# A nanobody against a Pseudomonadota SCO family protein

The starting design, a 124-residue nanobody, sat against helices and adjoining loops of an SCO family protein from Pseudomonadota, making its contacts through CDR2 and CDR3. All structures and outcomes here were computed from structure predictions rather than measured.

Target sequence: MIRRAFLLLACLALSACHHTLSPQDVSVAGLVPDLAFNMTDVNTGKPVSAADFKGEVTLLFFGYTNCTDECPATMYNAARVLKQMGDAAAKVRVVFVTVDPDRDTPAVLAKYTSQFGPNFVGLRGTADQLYALARRYRVVFSVSKTPVYTVSHSAAVYVFNARGKPQFIIAGLDTNTPDIAGIAADIADVVKQ

Starting nanobody: AVQLQASGGGFVQPGGSLRLSCAASGFTDDIFGMGWFRQAPGKEREFVSYINVYGDYTYYEDSVKGRFTISRDNSKNTVYLQMNSLRAEDTATYYCAAKDPTTGGSFEDGPNYWGQGTQVTVSS

Here is the predicted structure of the unmutated complex.
Amino acid sequence: MIRRAFLLLACLALSACHHTLSPQDVSVAGLVPDLAFNMTDVNTGKPVSAADFKGEVTLLFFGYTNCTDECPATMYNAARVLKQMGDAAAKVRVVFVTVDPDRDTPAVLAKYTSQFGPNFVGLRGTADQLYALARRYRVVFSVSKTPVYTVSHSAAVYVFNARGKPQFIIAGLDTNTPDIAGIAADIADVVKQ
Amino acid sequence: AVQLQASGGGFVQPGGSLRLSCAASGFTDDIFGMGWFRQAPGKEREFVSYINVYGDYTYYEDSVKGRFTISRDNSKNTVYLQMNSLRAEDTATYYCAAKDPTTGGSFEDGPNYWGQGTQVTVSS
């Protein structure tokens, strides 16, 4: 009787550890559509779509290489999350979509994303392709070239499972206090799906 | 303050090998991406190789691919450049550099910190 109760308690404790998201991970129950896009991979120069990312967990982020704080902080902290995940990170792809393709040429974007690690890929597109992708995920950005070149964008990171199904949005990777361990655990749970 | 100390340069015949070391100090809890540039007399400084903070990504200038290998030992805060099959055109002053990954741009376009150079001379 005691040994069976102990095994049941151990199973319940293990199950309970998988339900709580980090405070920085916001569930998107029914509010975010499945992963879909038509863009260009800056390393290969070839068109890619969501089909090319099936089988991997996708972290989708919109930014630009001239961003001084939010983008590099997000990318570096994403790399720290992947390091925390260990071998499970092999099934994760970080997809950086430039919102400023006029300055983020294929060569510039490829070098920028690669500095964060082999899991990082830069995507570039025409204005139509970019706006379609941003509209799909309700990402707000703007580029104004006059009187001064300015860019604004969202720092949110969208997480999709290996079948392209939306899981949550990571809100804290651009901060000084990212929950690296909690976010890594949440993404590792997605990898196990 | 961040300090980078490069060493291991010298004279070598074509086809020979050298190993450069770059010891880093003055980093608090941060680990930076690191790499090498070189400058031959009368030429601009050029990118050679890069290794990211965890050592899980490396990148090489095309002319050194397959001959040079970058690696790091984070327990010693040291980056290495193993240079094999050296050629006369590899003669240059080699500079270790570091990039704060939380700042804009890439290592190749603008590292944040520079070490003193170490001379590599490849001559018969």

Numbering is sequential along each chain, not by an antibody scheme, and residues belong to the nanobody unless assigned to the target.

In CDR2, Tyr50, Tyr54, Asp56 and Tyr57 rested on the target's Gln115, Lys83, Pro118 and Ser114, respectively. In CDR3, Pro101 and Thr102 leaned on target Tyr76, the Gly105 backbone hydrogen-bonded to target Gln115, and Glu108 formed a salt bridge with target Lys111.

## CDR3 between target Tyr76 and Gln115

The first mutant had serine in place of Phe107, which only grazed target Gln115. Predicted affinity fell sharply, and the nanobody could no longer be placed with confidence. So light a contact hardly explained the loss; the ring may have supported the loop itself.

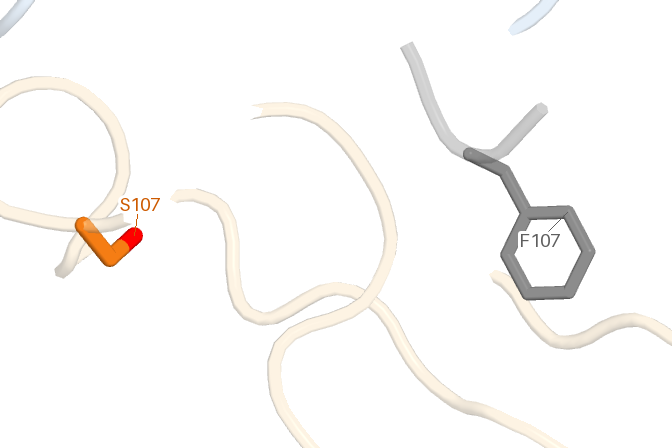
Serine (orange) in place of Phe107 (gray), overlaid on the earlier pose, with no target residue (otherwise blue) near enough to draw. These views use one predicted model apiece and draw its polar contacts as dashes; the text follows the consensus of the predictions, so the two can differ.

Next came isoleucine in place of Pro101, which lay against target Tyr76, and glutamate in place of Ser106, which brushed target Tyr112 and Gln115. The fall in predicted affinity was large, and no reliable pose emerged. Either the loss of proline's rigidity or the added charge could have been responsible.

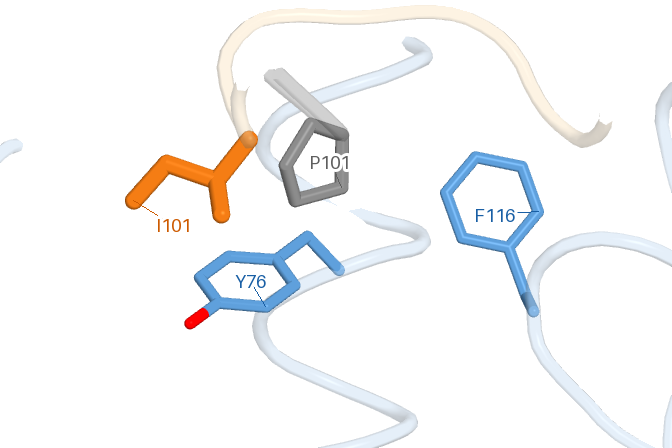
Isoleucine in place of Pro101, overlaid on the earlier pose beside target Tyr76 and Phe116.

Arginine in place of Lys99, which skimmed target Gln115, was paired with glycine in place of Ser106. Predicted affinity again fell steeply, leaving the binding mode uncertain. A bulkier cation or a looser backbone might have disturbed CDR3.

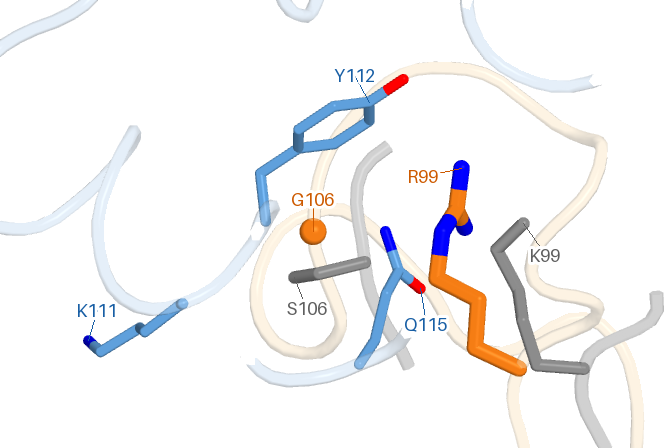
Glycine in place of Ser106 and arginine in place of Lys99, with target Lys111, Tyr112 and Gln115.

## CDR1 beside target Tyr76

Asparagine went in place of Asp30, which had no consistent target contact. Predicted affinity rose, and this mutant became the working design. Asn30 settled against target Tyr76, and the Ile31 backbone gained a hydrogen bond to the same tyrosine. A neutral amide is easier to strip of water than a carboxylate, which probably let CDR1 approach the ring.

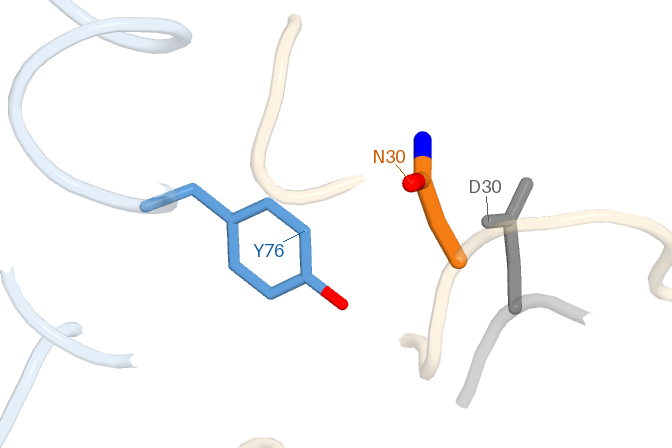
Asparagine in place of Asp30, beside target Tyr76.

## Around target Gln115

Serine in place of Asn52 shortened a side chain that had hydrogen-bonded to the backbone of target Gln115. Predicted affinity rose sharply, and the mutation was carried forward. Ser52 made only glancing contact, but Tyr50 now bonded to that backbone, the Phe107 backbone bonded to the same glutamine, and Tyr57 reached target Gly117. The smaller residue seemed to let its neighbours seat more closely.

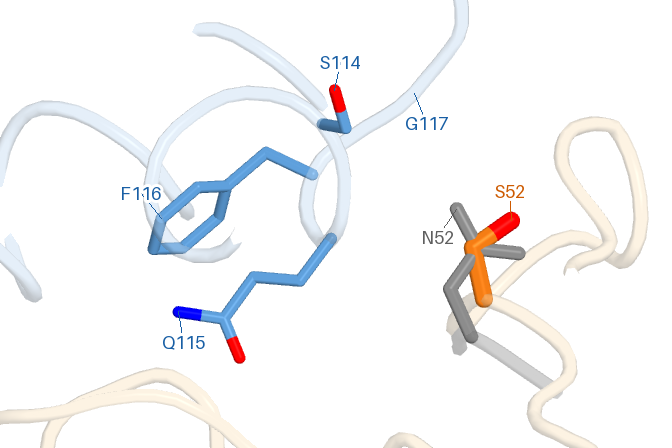
Serine in place of Asn52, with target Ser114 through Gly117.

Another mutant combined tryptophan in place of Tyr57, which covered target Ser114 and Gly117, with glutamate in place of Asp109, then salt-bridged to target Lys111. Predicted affinity was essentially unchanged, and neither was kept. Trp57 extended to target Pro118, while Glu109 lost the bridge and merely brushed target Val108. The effects may have cancelled, or both been small.

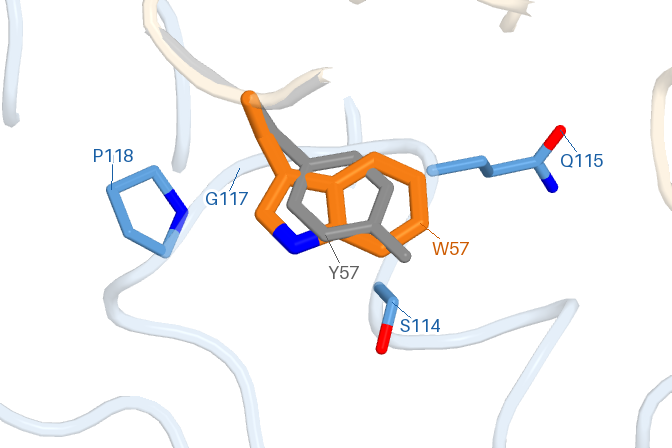
Tryptophan in place of Tyr57, with target Ser114, Gln115, Gly117 and Pro118.

Threonine was tried in place of Gly105, whose backbone bonded to target Gln115 and to the backbone of target Thr65. Predicted affinity fell heavily, with no dependable pose. Such a close main-chain approach probably left no room for a branched side chain.

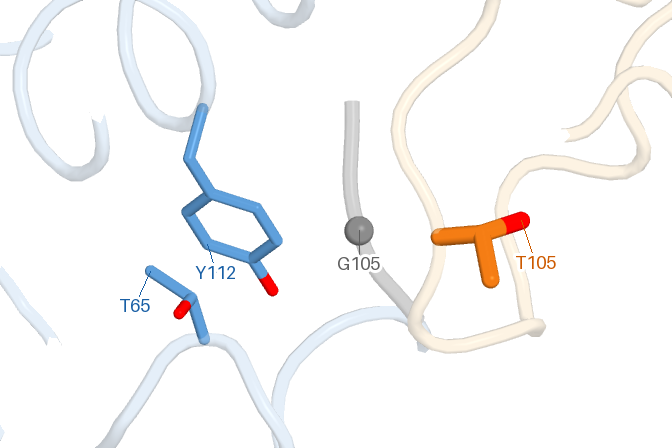
Threonine in place of Gly105, with target Thr65 and Tyr112.

## The CDR2 tip

Histidine in place of Tyr54, which lay along target Arg80 and Lys83, came with valine in place of Asp56, which met target Pro118. Together they brought a large fall in predicted affinity and an unresolved pose. Either mutation might have been to blame.

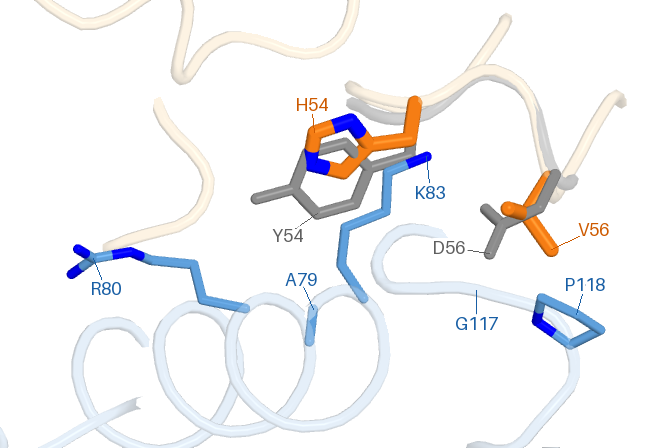
Histidine in place of Tyr54 and valine in place of Asp56, overlaid on the earlier pose near target Arg80, Lys83 and Pro118.

Valine in place of Asp56 was then tested alone, opposite target Pro118. Predicted affinity fell sharply and the pose was again uncertain, so this mutation sufficed for a large loss. Aspartate often stabilizes tight turns, and beta-branched valine may have distorted this one.

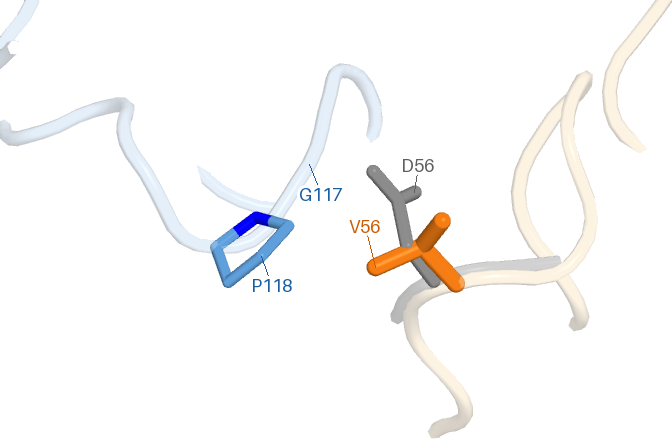
Valine in place of Asp56, overlaid on the earlier pose near target Gly117 and Pro118.

## Along the target helices bearing Tyr76 and Lys111

Aspartate in place of Asn30 restored the original charge beside target Tyr76. Predicted affinity fell, so asparagine stayed. Asp30 still touched the tyrosine, suggesting that neutrality mattered beyond simple contact.

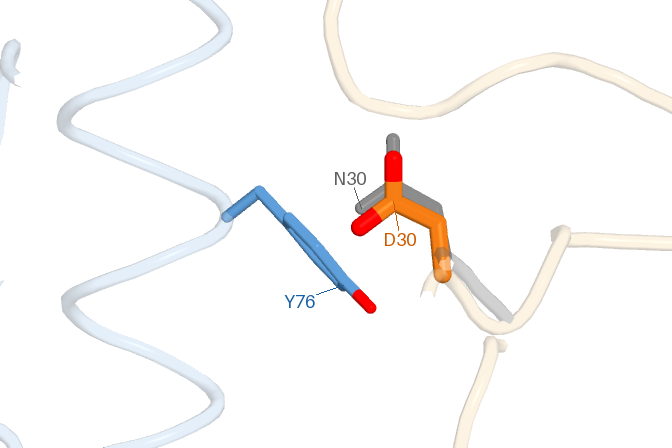
Aspartate in place of Asn30, beside target Tyr76.

Leucine in place of Val53, which touched target Tyr76, accompanied asparagine in place of Ser106, by now resting on target Lys111. This pair lowered predicted affinity. Leu53 kept valine's contact, Asn106 bonded to the backbones of target Val108 and Tyr112, and Tyr59 reached target Lys111. However, Tyr57 left target Gly117 and the Asp109 salt bridge disappeared. The new hydrogen bonds perhaps came at the cost of the overall fit.

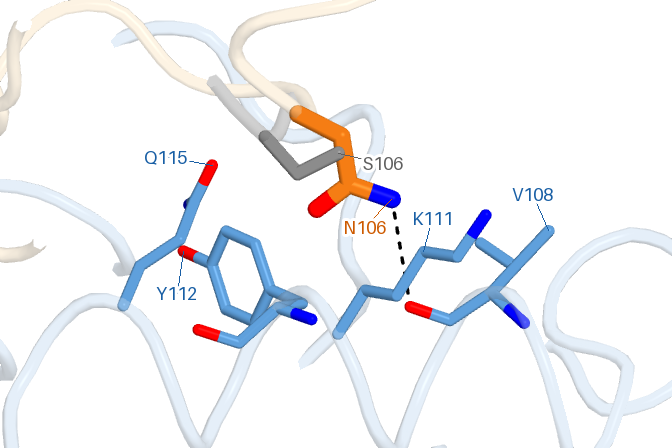
Asparagine in place of Ser106, with target Val108, Lys111, Tyr112 and Gln115.

Leucine in place of Tyr54 exchanged the ring lying on target Arg80 and Lys83 for an aliphatic group. Predicted affinity fell far below that of the working design. Leu54 contacted target Ala79 and Lys83, and Thr102 gained a main-chain bond with target Asp69, but both Ile31 and Thr102 lost hold of target Tyr76. Tyr54 may therefore have helped position the other loops.

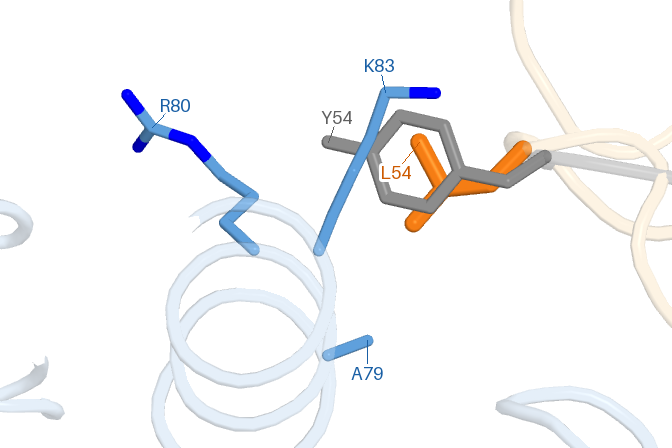
Leucine in place of Tyr54, with target Ala79, Arg80 and Lys83.

The next mutant carried asparagine in place of Tyr50, which pressed on target Gln115 and bonded to its backbone. A steep fall in predicted affinity followed. Asn50 made no lasting contact, and although Tyr54 picked up target Ala79, the Phe107 hydrogen bond and Asp109 salt bridge were lost. Asparagine was presumably too short to span the gap.

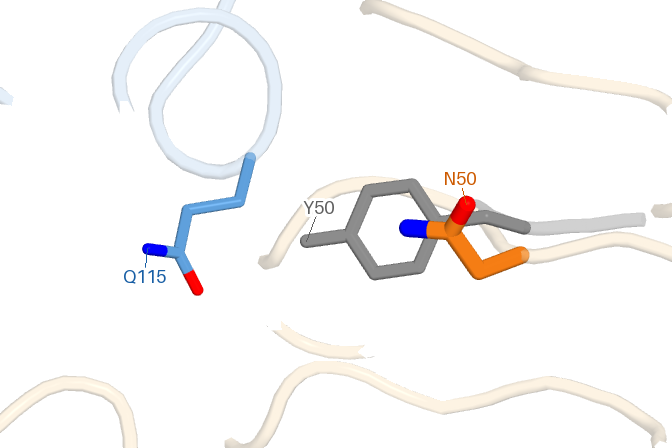
Asparagine in place of Tyr50, with target Gln115.

Glycine in place of Ser106, this time alone, removed a small side chain next to target Lys111. Predicted affinity fell greatly, and no trustworthy complex emerged. Added flexibility may have unsettled the backbone hydrogen bonds made on either side by Gly105 and Phe107.

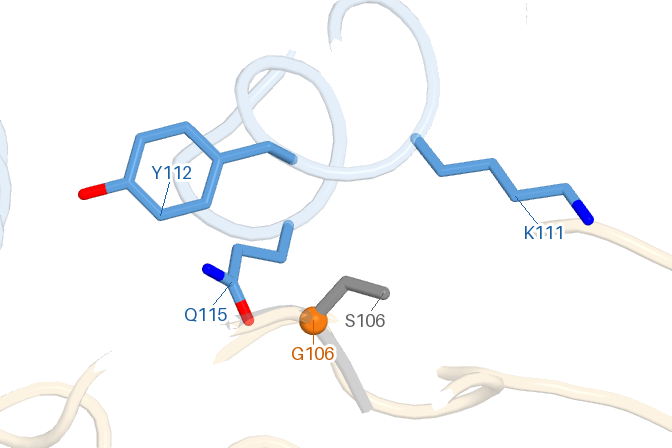
Glycine in place of Ser106, with target Lys111, Tyr112 and Gln115.

With arginine in place of Tyr54, the partner of target Arg80 and Lys83, predicted affinity fell sharply. The nanobody had no well-defined placement. Charge repulsion plausibly added to the loss of the ring, which neutral leucine had also failed to replace.

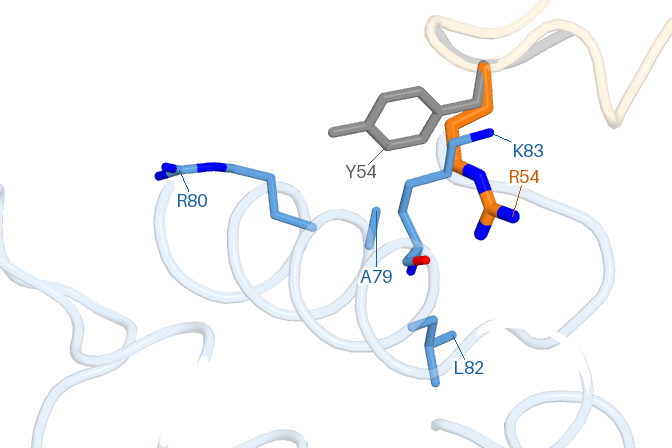
Arginine in place of Tyr54, overlaid on the earlier pose near target Ala79, Arg80, Leu82 and Lys83.

Phenylalanine went in place of both Val53, which touched target Tyr76, and Glu108, which was salt-bridged to target Lys111. Predicted affinity rose, and both mutations joined the working design. Phe53 contacted target Tyr76, Ala79 and Phe116, Phe108 lay against target Lys111, and Gly104 gained a main-chain bond with target Thr68. That lysine lost its salt bridges and its contact with Ser106. Broader nonpolar packing probably outweighed those losses, though neither ring could be credited alone.

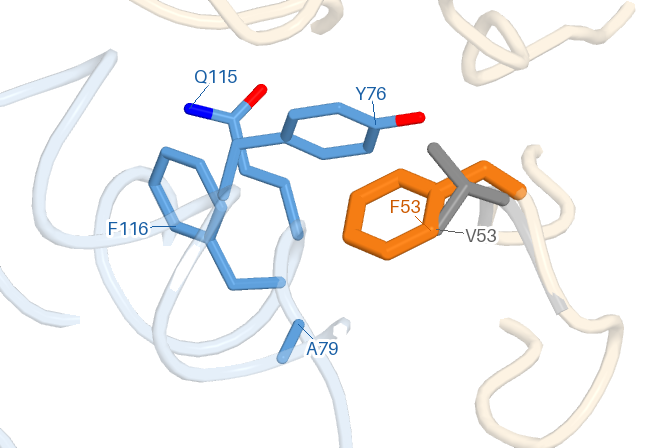
Phenylalanine in place of Val53, with target Tyr76, Ala79, Gln115 and Phe116.

Leucine was then put in place of Phe53, which spanned target Tyr76, Ala79 and Phe116. Predicted affinity held about level, and phenylalanine was retained. Leu53 touched only the tyrosine, while Tyr59 gained a hydrogen bond to target Lys111. The ring thus seemed dispensable here, and the tolerance for leucine hinted that Asn106 had caused the earlier pair's fall, although the backgrounds differed.

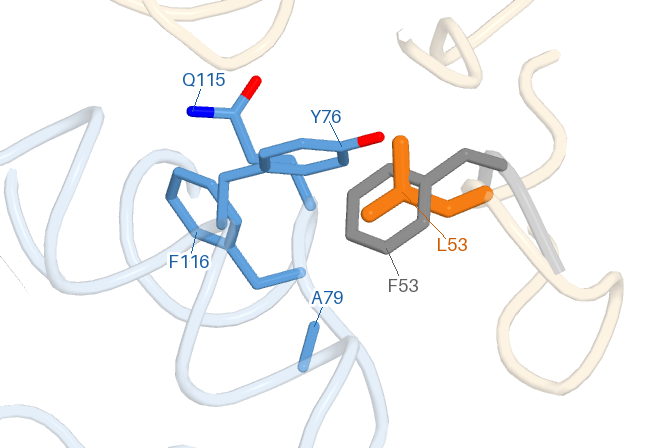
Leucine in place of Phe53, with target Tyr76, Ala79, Gln115 and Phe116.

## The whole interface

The best design carried Asn30, Ser52, Phe53 and Phe108. Its interface was confidently modelled, and its predicted affinity stood far above that of the start.

Final nanobody: AVQLQASGGGFVQPGGSLRLSCAASGFTDNIFGMGWFRQAPGKEREFVSYISFYGDYTYYEDSVKGRFTISRDNSKNTVYLQMNSLRAEDTATYYCAAKDPTTGGSFFDGPNYWGQGTQVTVSS

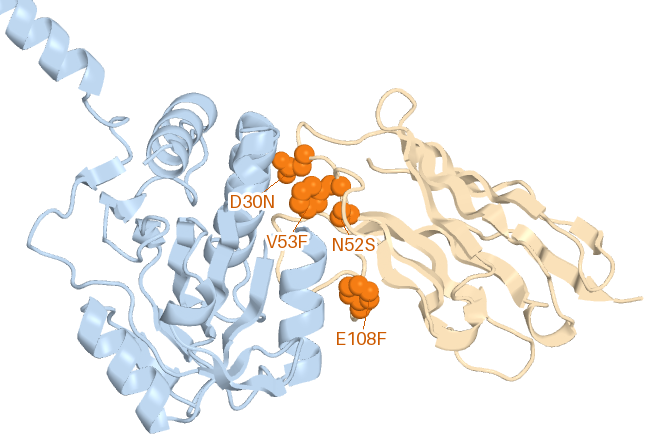
The final complex, with the target pale blue, the nanobody pale orange and side chains that differ from the start as orange spheres.

The predictions favored a binder organized around the target's Tyr76 and Gln115. The tyrosine was surrounded by neutral Asn30, the Ile31 backbone, Pro101, Thr102 and a hydrophobic residue at 53, where phenylalanine and leucine served similarly. The glutamine was held by the long reach of Tyr50 and the backbones of Gly105 and Phe107, with a small serine preferred at 52. At the edges, the predictions favored tyrosine at 54 and aspartate at 56, and accepted phenylalanine at 108 instead of a salt bridge to target Lys111.

They disfavored negative charge at 30, a short side chain at 50, loss of the ring at 54 or 107, beta-branching at 56 or 105, and glycine at 106. Extra contacts alone did not ensure higher predicted affinity, which seemed to depend on all three loops staying seated together.